# Binding a Cro/C1-type HTH domain with a minibinder

The surface this binder covers consists of several strands and the neighbouring helices and loops of a Cro/C1-type HTH DNA-binding domain-containing protein from Eubacteriales. It offers hydrophobic side chains for packing and exposed backbone groups for hydrogen bonding. The 75-residue binder meets it with two helices and a short strand between them.

Target sequence: MSRTSEYKKEHDTKNIFYVKKYGKMHVCLAEIIERKHMTRNALARATDTRFEVVKKWYDDSITSIDLDVLARFCYVLDCKPEDLIKYQIEES

Starting binder: MSSFFDFRLERNIQRRLGRVIRMAIQNALKNSNGGGRRRRYRIDLDALAAAFAPFVDAETDEERRLLRERLLKSS

The predicted pose of the binder on its target:
Amino acid sequence: MSRTSEYKKEHDTKNIFYVKKYGKMHVCLAEIIERKHMTRNALARATDTRFEVVKKWYDDSITSIDLDVLARFCYVLDCKPEDLIKYQIEES
Amino acid sequence: MSSFFDFRLERNIQRRLGRVIRMAIQNALKNSNGGGRRRRYRIDLDALAAAFAPFVDAETDEERRLLRERLLKSS
């Protein structure tokens, strides 16, 4: 049985049968560095990480992450891993 | 109103996710200190999401231990 979000039940009368059991991982680097007023280039230099990699994290287009890079981001940004990687059960 | 319910559910999920990720990092650091040849510790985000979904529903320590072991054996 699902715990569907409640504020859109009356939207469509058809009971949609797809399953929302799996969420997706979202990489929220953009929100954090924008809040801290840091550029992608500054983060890349501070973490000794290639700009291409930082850009993929920023665009939320990365599909595989290196734990070493994650640890360096957390250190420089003073955040926890769960601040950068979020599990969301929405199908927007 | 809807943020009230979504926030609570997401907070529980994020807390469990953080624990799993931190354990993975600790294991990677321990293995690199003890082993001669290091492996790159990478995580496929889609595979993590699929493996983590049952973890969201897991309530017993045995279920959590089994899932955690499975996630950490990717090295």

All structures and changes in binding described here are computational predictions rather than experimental observations. Each mutant is compared with its parent, the best design up to that point.

## The two helices and the strand between them

We begin with I13E + A53G. Ile13, in the binder's first helix, rests against target Tyr87, while Ala53, in the second, only grazes target Tyr22 and Tyr87. Affinity is expected to stay about the same, and the parent is kept. Glu13 has no stable contact and Gly53 remains marginal, suggesting that the Ile13 contact is dispensable here.

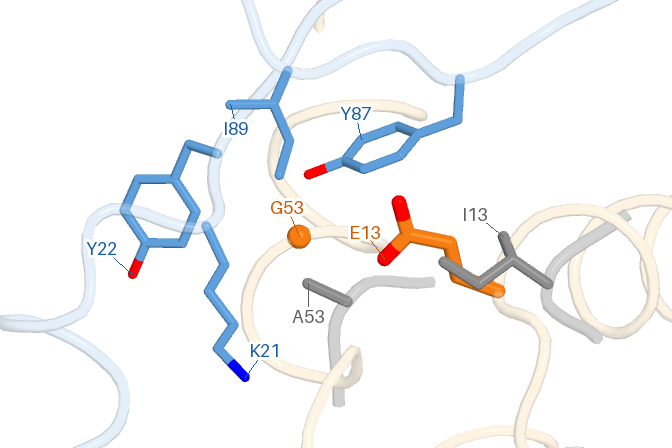
A53G and I13E near target Lys21, Tyr22, Tyr87 and Ile89, with old side chains in gray, new ones in orange and target residues in blue. Throughout, dashed lines are the polar contacts of just the one model drawn; the text goes by what most predictions agree on, which may be fewer bonds.

In R22H + I43L, the original Arg22 touches target Pro81 and forms a salt bridge with Glu82. Ile43, on the binder's strand, pairs its backbone with target Ile65 and leans on Leu67. The pair is expected neither to help nor to hurt, so it is dropped. His22 loses the arginine's contacts, while Leu43 keeps the isoleucine's and adds packing against Ile65. Either the salt bridge matters little or the new packing offsets its loss.

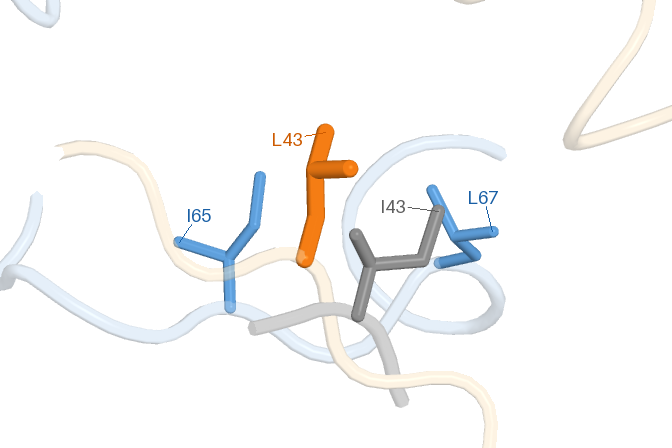
I43L beside target Ile65 and Leu67.

I43K + F52A changes the same strand residue along with Phe52, which lies against target Tyr87. This mutant is expected to reduce affinity, and it cannot be placed reliably on the target. Putting a charge in a hydrophobic site and removing an aromatic ring are both plausible causes.

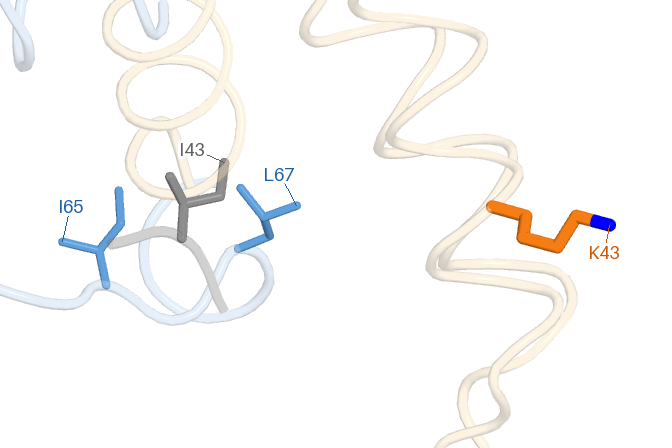
I43K overlaid on the parent's pose, with target Ile65 and Leu67.

Next comes D44E + L48F. Binder Asp44 skims target Thr63 and Ser64, and Leu48, in the second helix, contacts target Met25. Together the mutations are expected to help, and this mutant becomes the parent. Both new residues keep the same partners. Elsewhere, binder Leu17 gains target Tyr87 and binder Ala49 loses target Lys24. The ring may fit well against methionine, but the contacts offer no clear explanation.

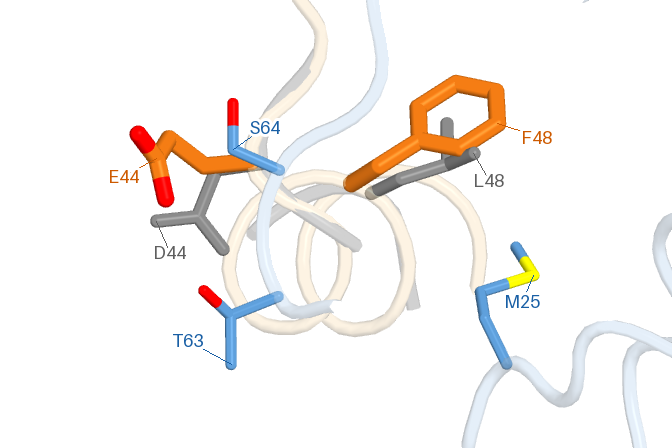
D44E and L48F with target Met25, Thr63 and Ser64.

## The helix faces over target Met25, Leu67 and Tyr87

I25T + A49V alters both helices: Ile25 sits against target Leu67 and Leu70, and Ala49 against target Met25. It is expected to hurt badly, and no dependable binding arrangement emerges. Threonine brings a hydroxyl into a greasy patch, and valine may crowd a space suited to alanine.

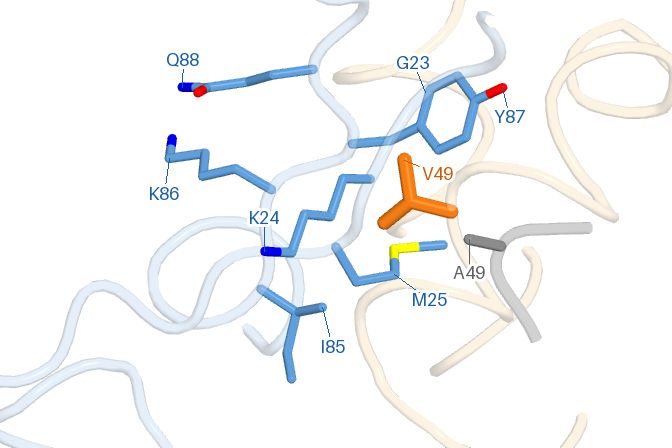
A49V overlaid on the parent's pose, with target residues including Lys24, Met25 and Tyr87.

Now consider Q14F + K30R, both in the first helix. Gln14 touches target Lys86 and hydrogen-bonds to the backbone of Tyr87, whereas binder Lys30 has no lasting partner. The changes are expected to reduce affinity sharply, leaving the binder's position uncertain. Q14F is the likelier cause, since a phenyl ring cannot replace an amide's hydrogen bonds.

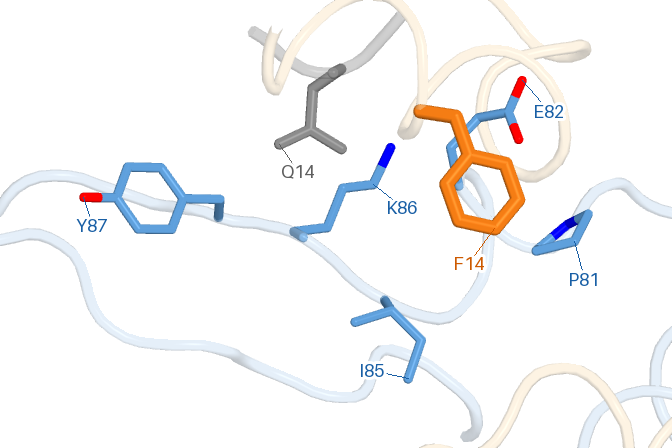
Q14F overlaid on the parent's pose, near target Glu82, Ile85, Lys86 and Tyr87.

A24G + F52S replaces Ala24, which just brushes target Leu67, and Phe52, which in this parent contacts target Met25 and Tyr87. The combination is expected to hurt. With no trustworthy pose, we can only infer that glycine loosens the first helix or that serine leaves a hydrophobic surface uncovered.

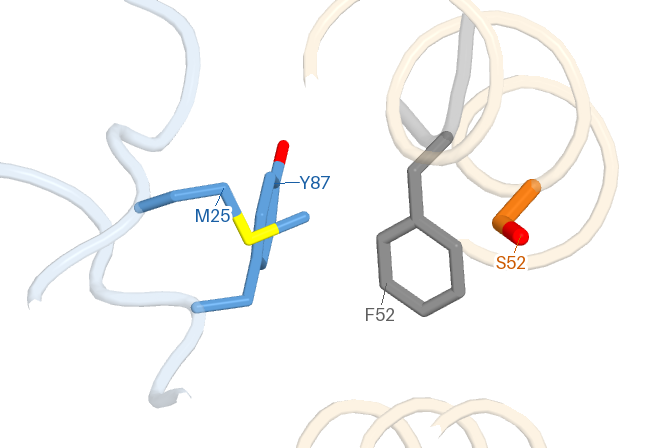
F52S overlaid on the parent's pose, with target Met25 and Tyr87.

R22Y + Y41D revisits Arg22, the partner of target Pro81 and Glu82. It also changes loop residue Tyr41, which holds target Leu67 through packing and a backbone hydrogen bond. Expected affinity is essentially unchanged, and the parent stays. Tyr22 finds no stable partner, Asp41 keeps only the backbone bond, and binder Arg42 gains hydrogen bonds to target Ser64. Position 41 may therefore contribute mainly through its backbone.

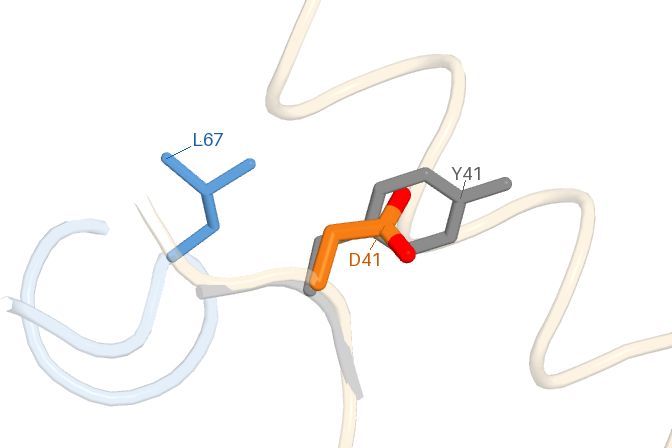
Y41D beside target Leu67.

In F48L + A53V, both sites belong to the second helix, with Phe48 on target Met25 and Ala53 now on target Tyr22. These mutations are expected to enhance affinity and are carried forward. Leu48 and Val53 retain those partners, and binder Gln14 regains a hydrogen bond to the backbone of target Glu82. Valine may cover the tyrosine ring more fully, although its effect cannot be separated from the return to leucine.

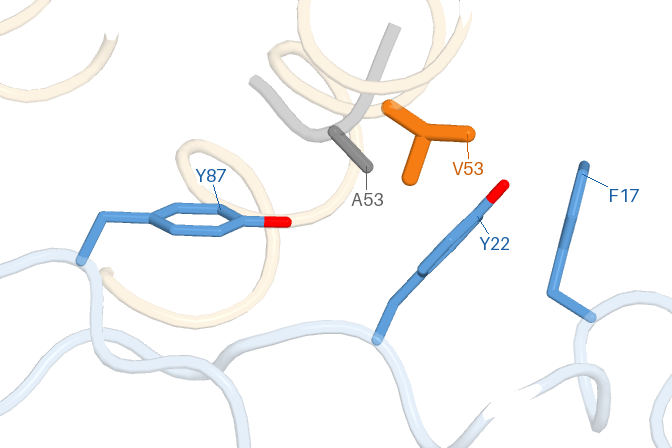
A53V with target Phe17, Tyr22 and Tyr87.

I43V + L48M makes two conservative exchanges, at Ile43, which meets target Ile65 and Leu67, and at Leu48, on target Met25. They are expected to hurt severely, and the complex loses its well-defined arrangement. Valine may be too short for a site that accepts isoleucine or leucine, and flexible methionine may pack less firmly than leucine or phenylalanine.

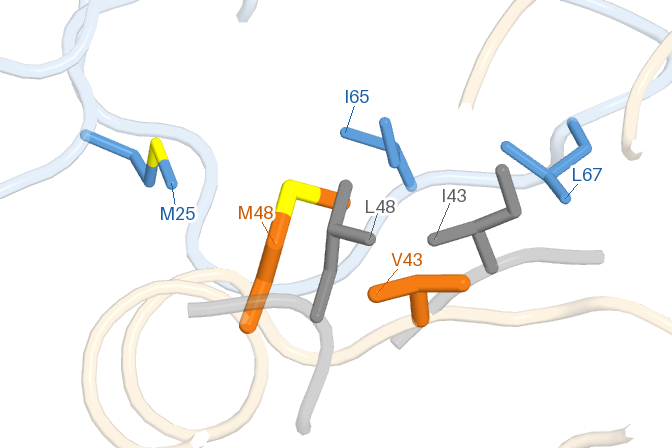
I43V and L48M overlaid on the parent's pose, with target Met25, Ile65 and Leu67.

I13F + I25M exchanges two isoleucines of the first helix. Ile13 contacts target Tyr87, and Ile25 nestles among target Leu67, Leu70 and Ala71. This is expected to reduce affinity greatly, with no reliable pose to inspect. Both replacements of Ile25 accompany large losses, hinting that its branched shape matters, though the bulk of Phe13 could also contribute.

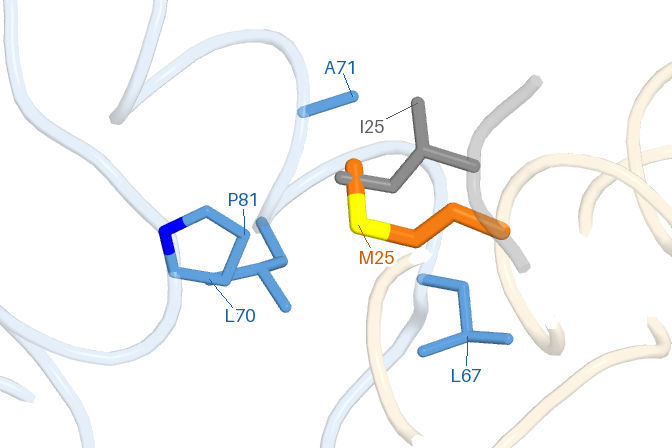
I25M overlaid on the parent's pose, among target Leu67, Leu70, Ala71 and Pro81.

S2N + I21L pairs Ser2, which has no consistent target contact, with Ile21, which lies on target Pro81 and Ile85. The pair is expected to help, giving a new parent. Asn2 stays free and Leu21 keeps the same neighbours. Binder Ala24 and Ala28 now settle against target Leu67, and binder Arg42 forms a salt bridge with target Asp66. Leucine's different branching may let the helix seat more closely.

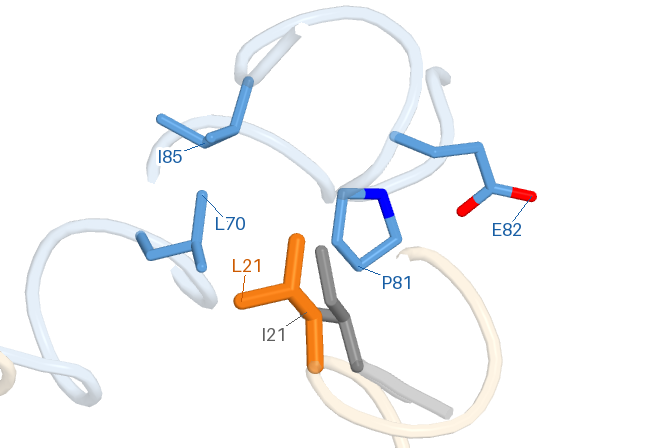
I21L with target Leu70, Pro81, Glu82 and Ile85.

## The target's strands and adjoining loops

E44D + L67I changes Glu44, here hydrogen-bonded to target Ser64, and the binder's own Leu67, a second-helix residue without a regular partner. The mutant is expected to enhance affinity and takes over as parent. Asp44 only skims the target, but Ile67 reaches target Phe17. Binder Phe5 also gains target Tyr18, and binder Asp6 gains a salt bridge to target Lys21 and packing with Ile89. Binder Leu17 and Phe52 lose target Lys86 and Tyr87, respectively. Broader coverage of the target's loop plausibly outweighs these losses.

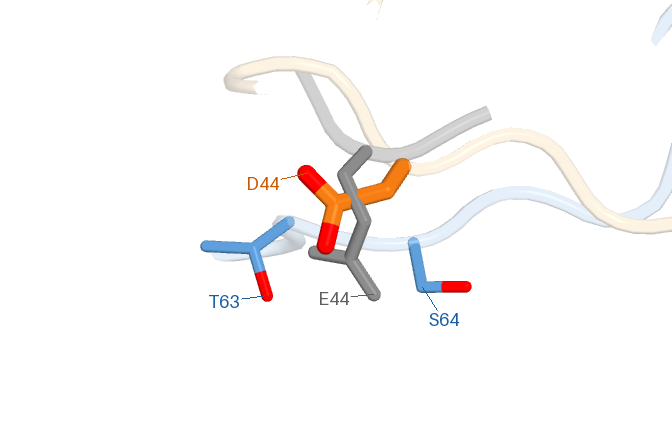
E44D beside target Thr63 and Ser64.

With A24L + F52L, leucine replaces both Ala24, on target Leu67, and Phe52, on target Met25. The result is expected to hurt considerably. Leu24 keeps its partner, but Leu52 hardly reaches Met25. The binder shifts, so that its Phe5, Val56 and Asp57 lose packing with target Tyr18, Tyr22 and Lys20, respectively. Extra bulk at position 24 or a shorter reach at 52 could unseat it.

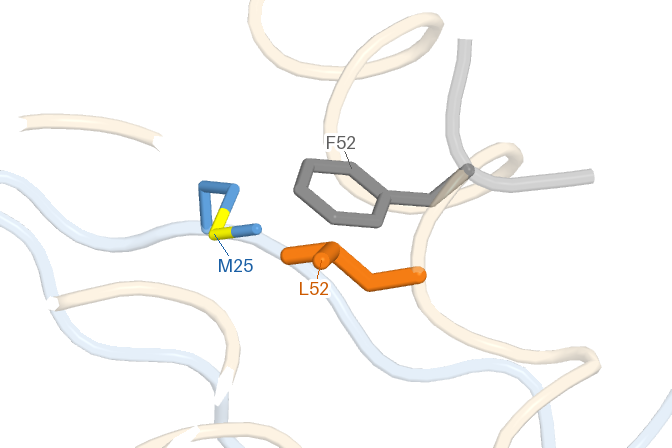
F52L beside target Met25.

L9E + Q14R concerns Leu9, which touches target Ile89, and Gln14, now hydrogen-bonded to the backbones of target Glu82, Ile85 and Tyr87. These changes are expected to reduce affinity steeply. Glu9 loses contact, and Arg14 trades the backbone bonds for packing against Glu82 and a salt bridge with target Asp83. The binder moves, and its Phe5 and Asp6 lose their partners. A new ion pair apparently cannot make up for a well-placed amide and a hydrophobic contact.

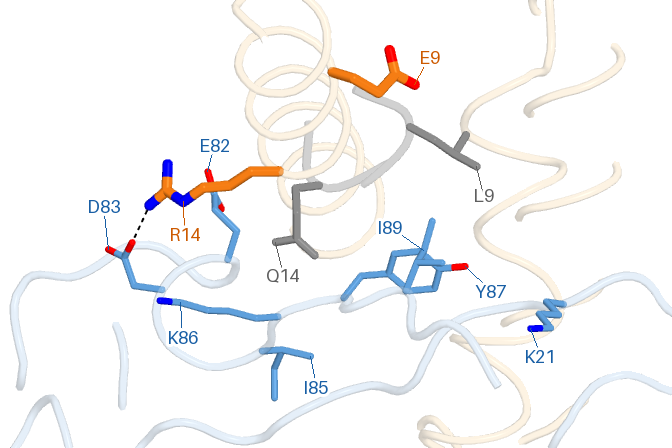
Q14R and L9E with target residues including Glu82, Asp83, Ile85, Tyr87 and Ile89.

S3A + F52L combines a change at Ser3, in glancing contact with target Tyr18, with another at Phe52, on target Met25. It is expected to hurt greatly. Ala3 has no stable contact, and Leu52 again scarcely meets Met25. The displaced binder gains packing against target Tyr87 but loses its salt bridge to Lys21 and contacts with Tyr22. Every mutant lacking Phe52 fares worse than its parent, which suggests that the ring helps position the second helix, although it is never changed alone.

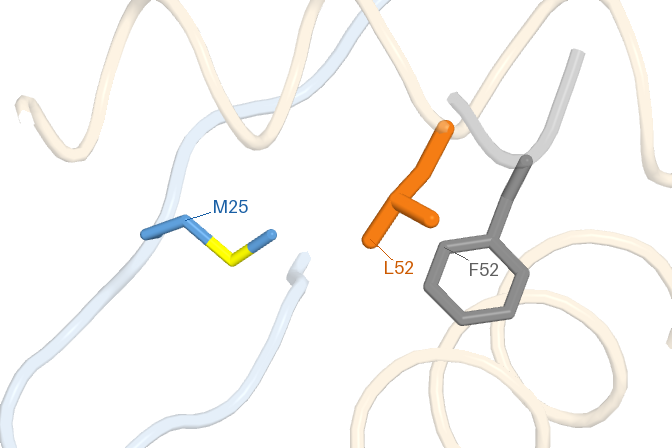
F52L with target Met25.

## The interface as a whole

The best design is the one produced by E44D + L67I: MNSFFDFRLERNIQRRLGRVLRMAIQNALKNSNGGGRRRRYRIDLDALAAAFVPFVDAETDEERRLIRERLLKSS

Positions 44 and 48 have returned to their original residues, so it differs from the start by S2N + I21L + A53V + L67I. Together these are expected to enhance affinity greatly, and the interface is predicted with confidence.

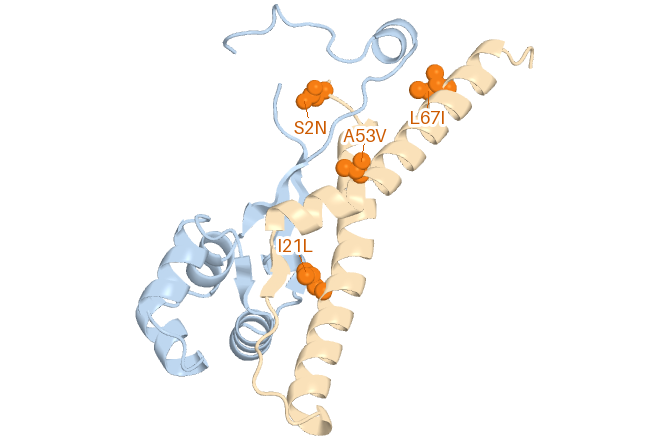
The final complex, with the target in pale blue, the binder in pale orange and side chains that differ from the start as orange spheres.

The predictions favor a closely fitted hydrophobic face: binder Leu21 on target Pro81 and Ile85, Ile25 on the target helix bearing Leu67 and Leu70, and aromatic Phe52 on target Met25, supported by leucine or phenylalanine at 48. They also favor backbone hydrogen bonds, made by the amide of binder Gln14 and by a strand that pairs with target Ile65 and carries isoleucine or leucine at 43. Branched hydrophobic residues at binder positions 53 and 67, facing target Tyr22 and Phe17, accompany further gains, while positions 22 and 41 appear more forgiving.

Because the mutations come in pairs, these assignments remain inferences. The predictions argue for keeping alanine at binder positions 24 and 49, and against replacing Gln14 or Ile25, shrinking Phe52, or making position 43 shorter or charged. Even an exchange of one hydrophobic residue for another deserves caution on this surface.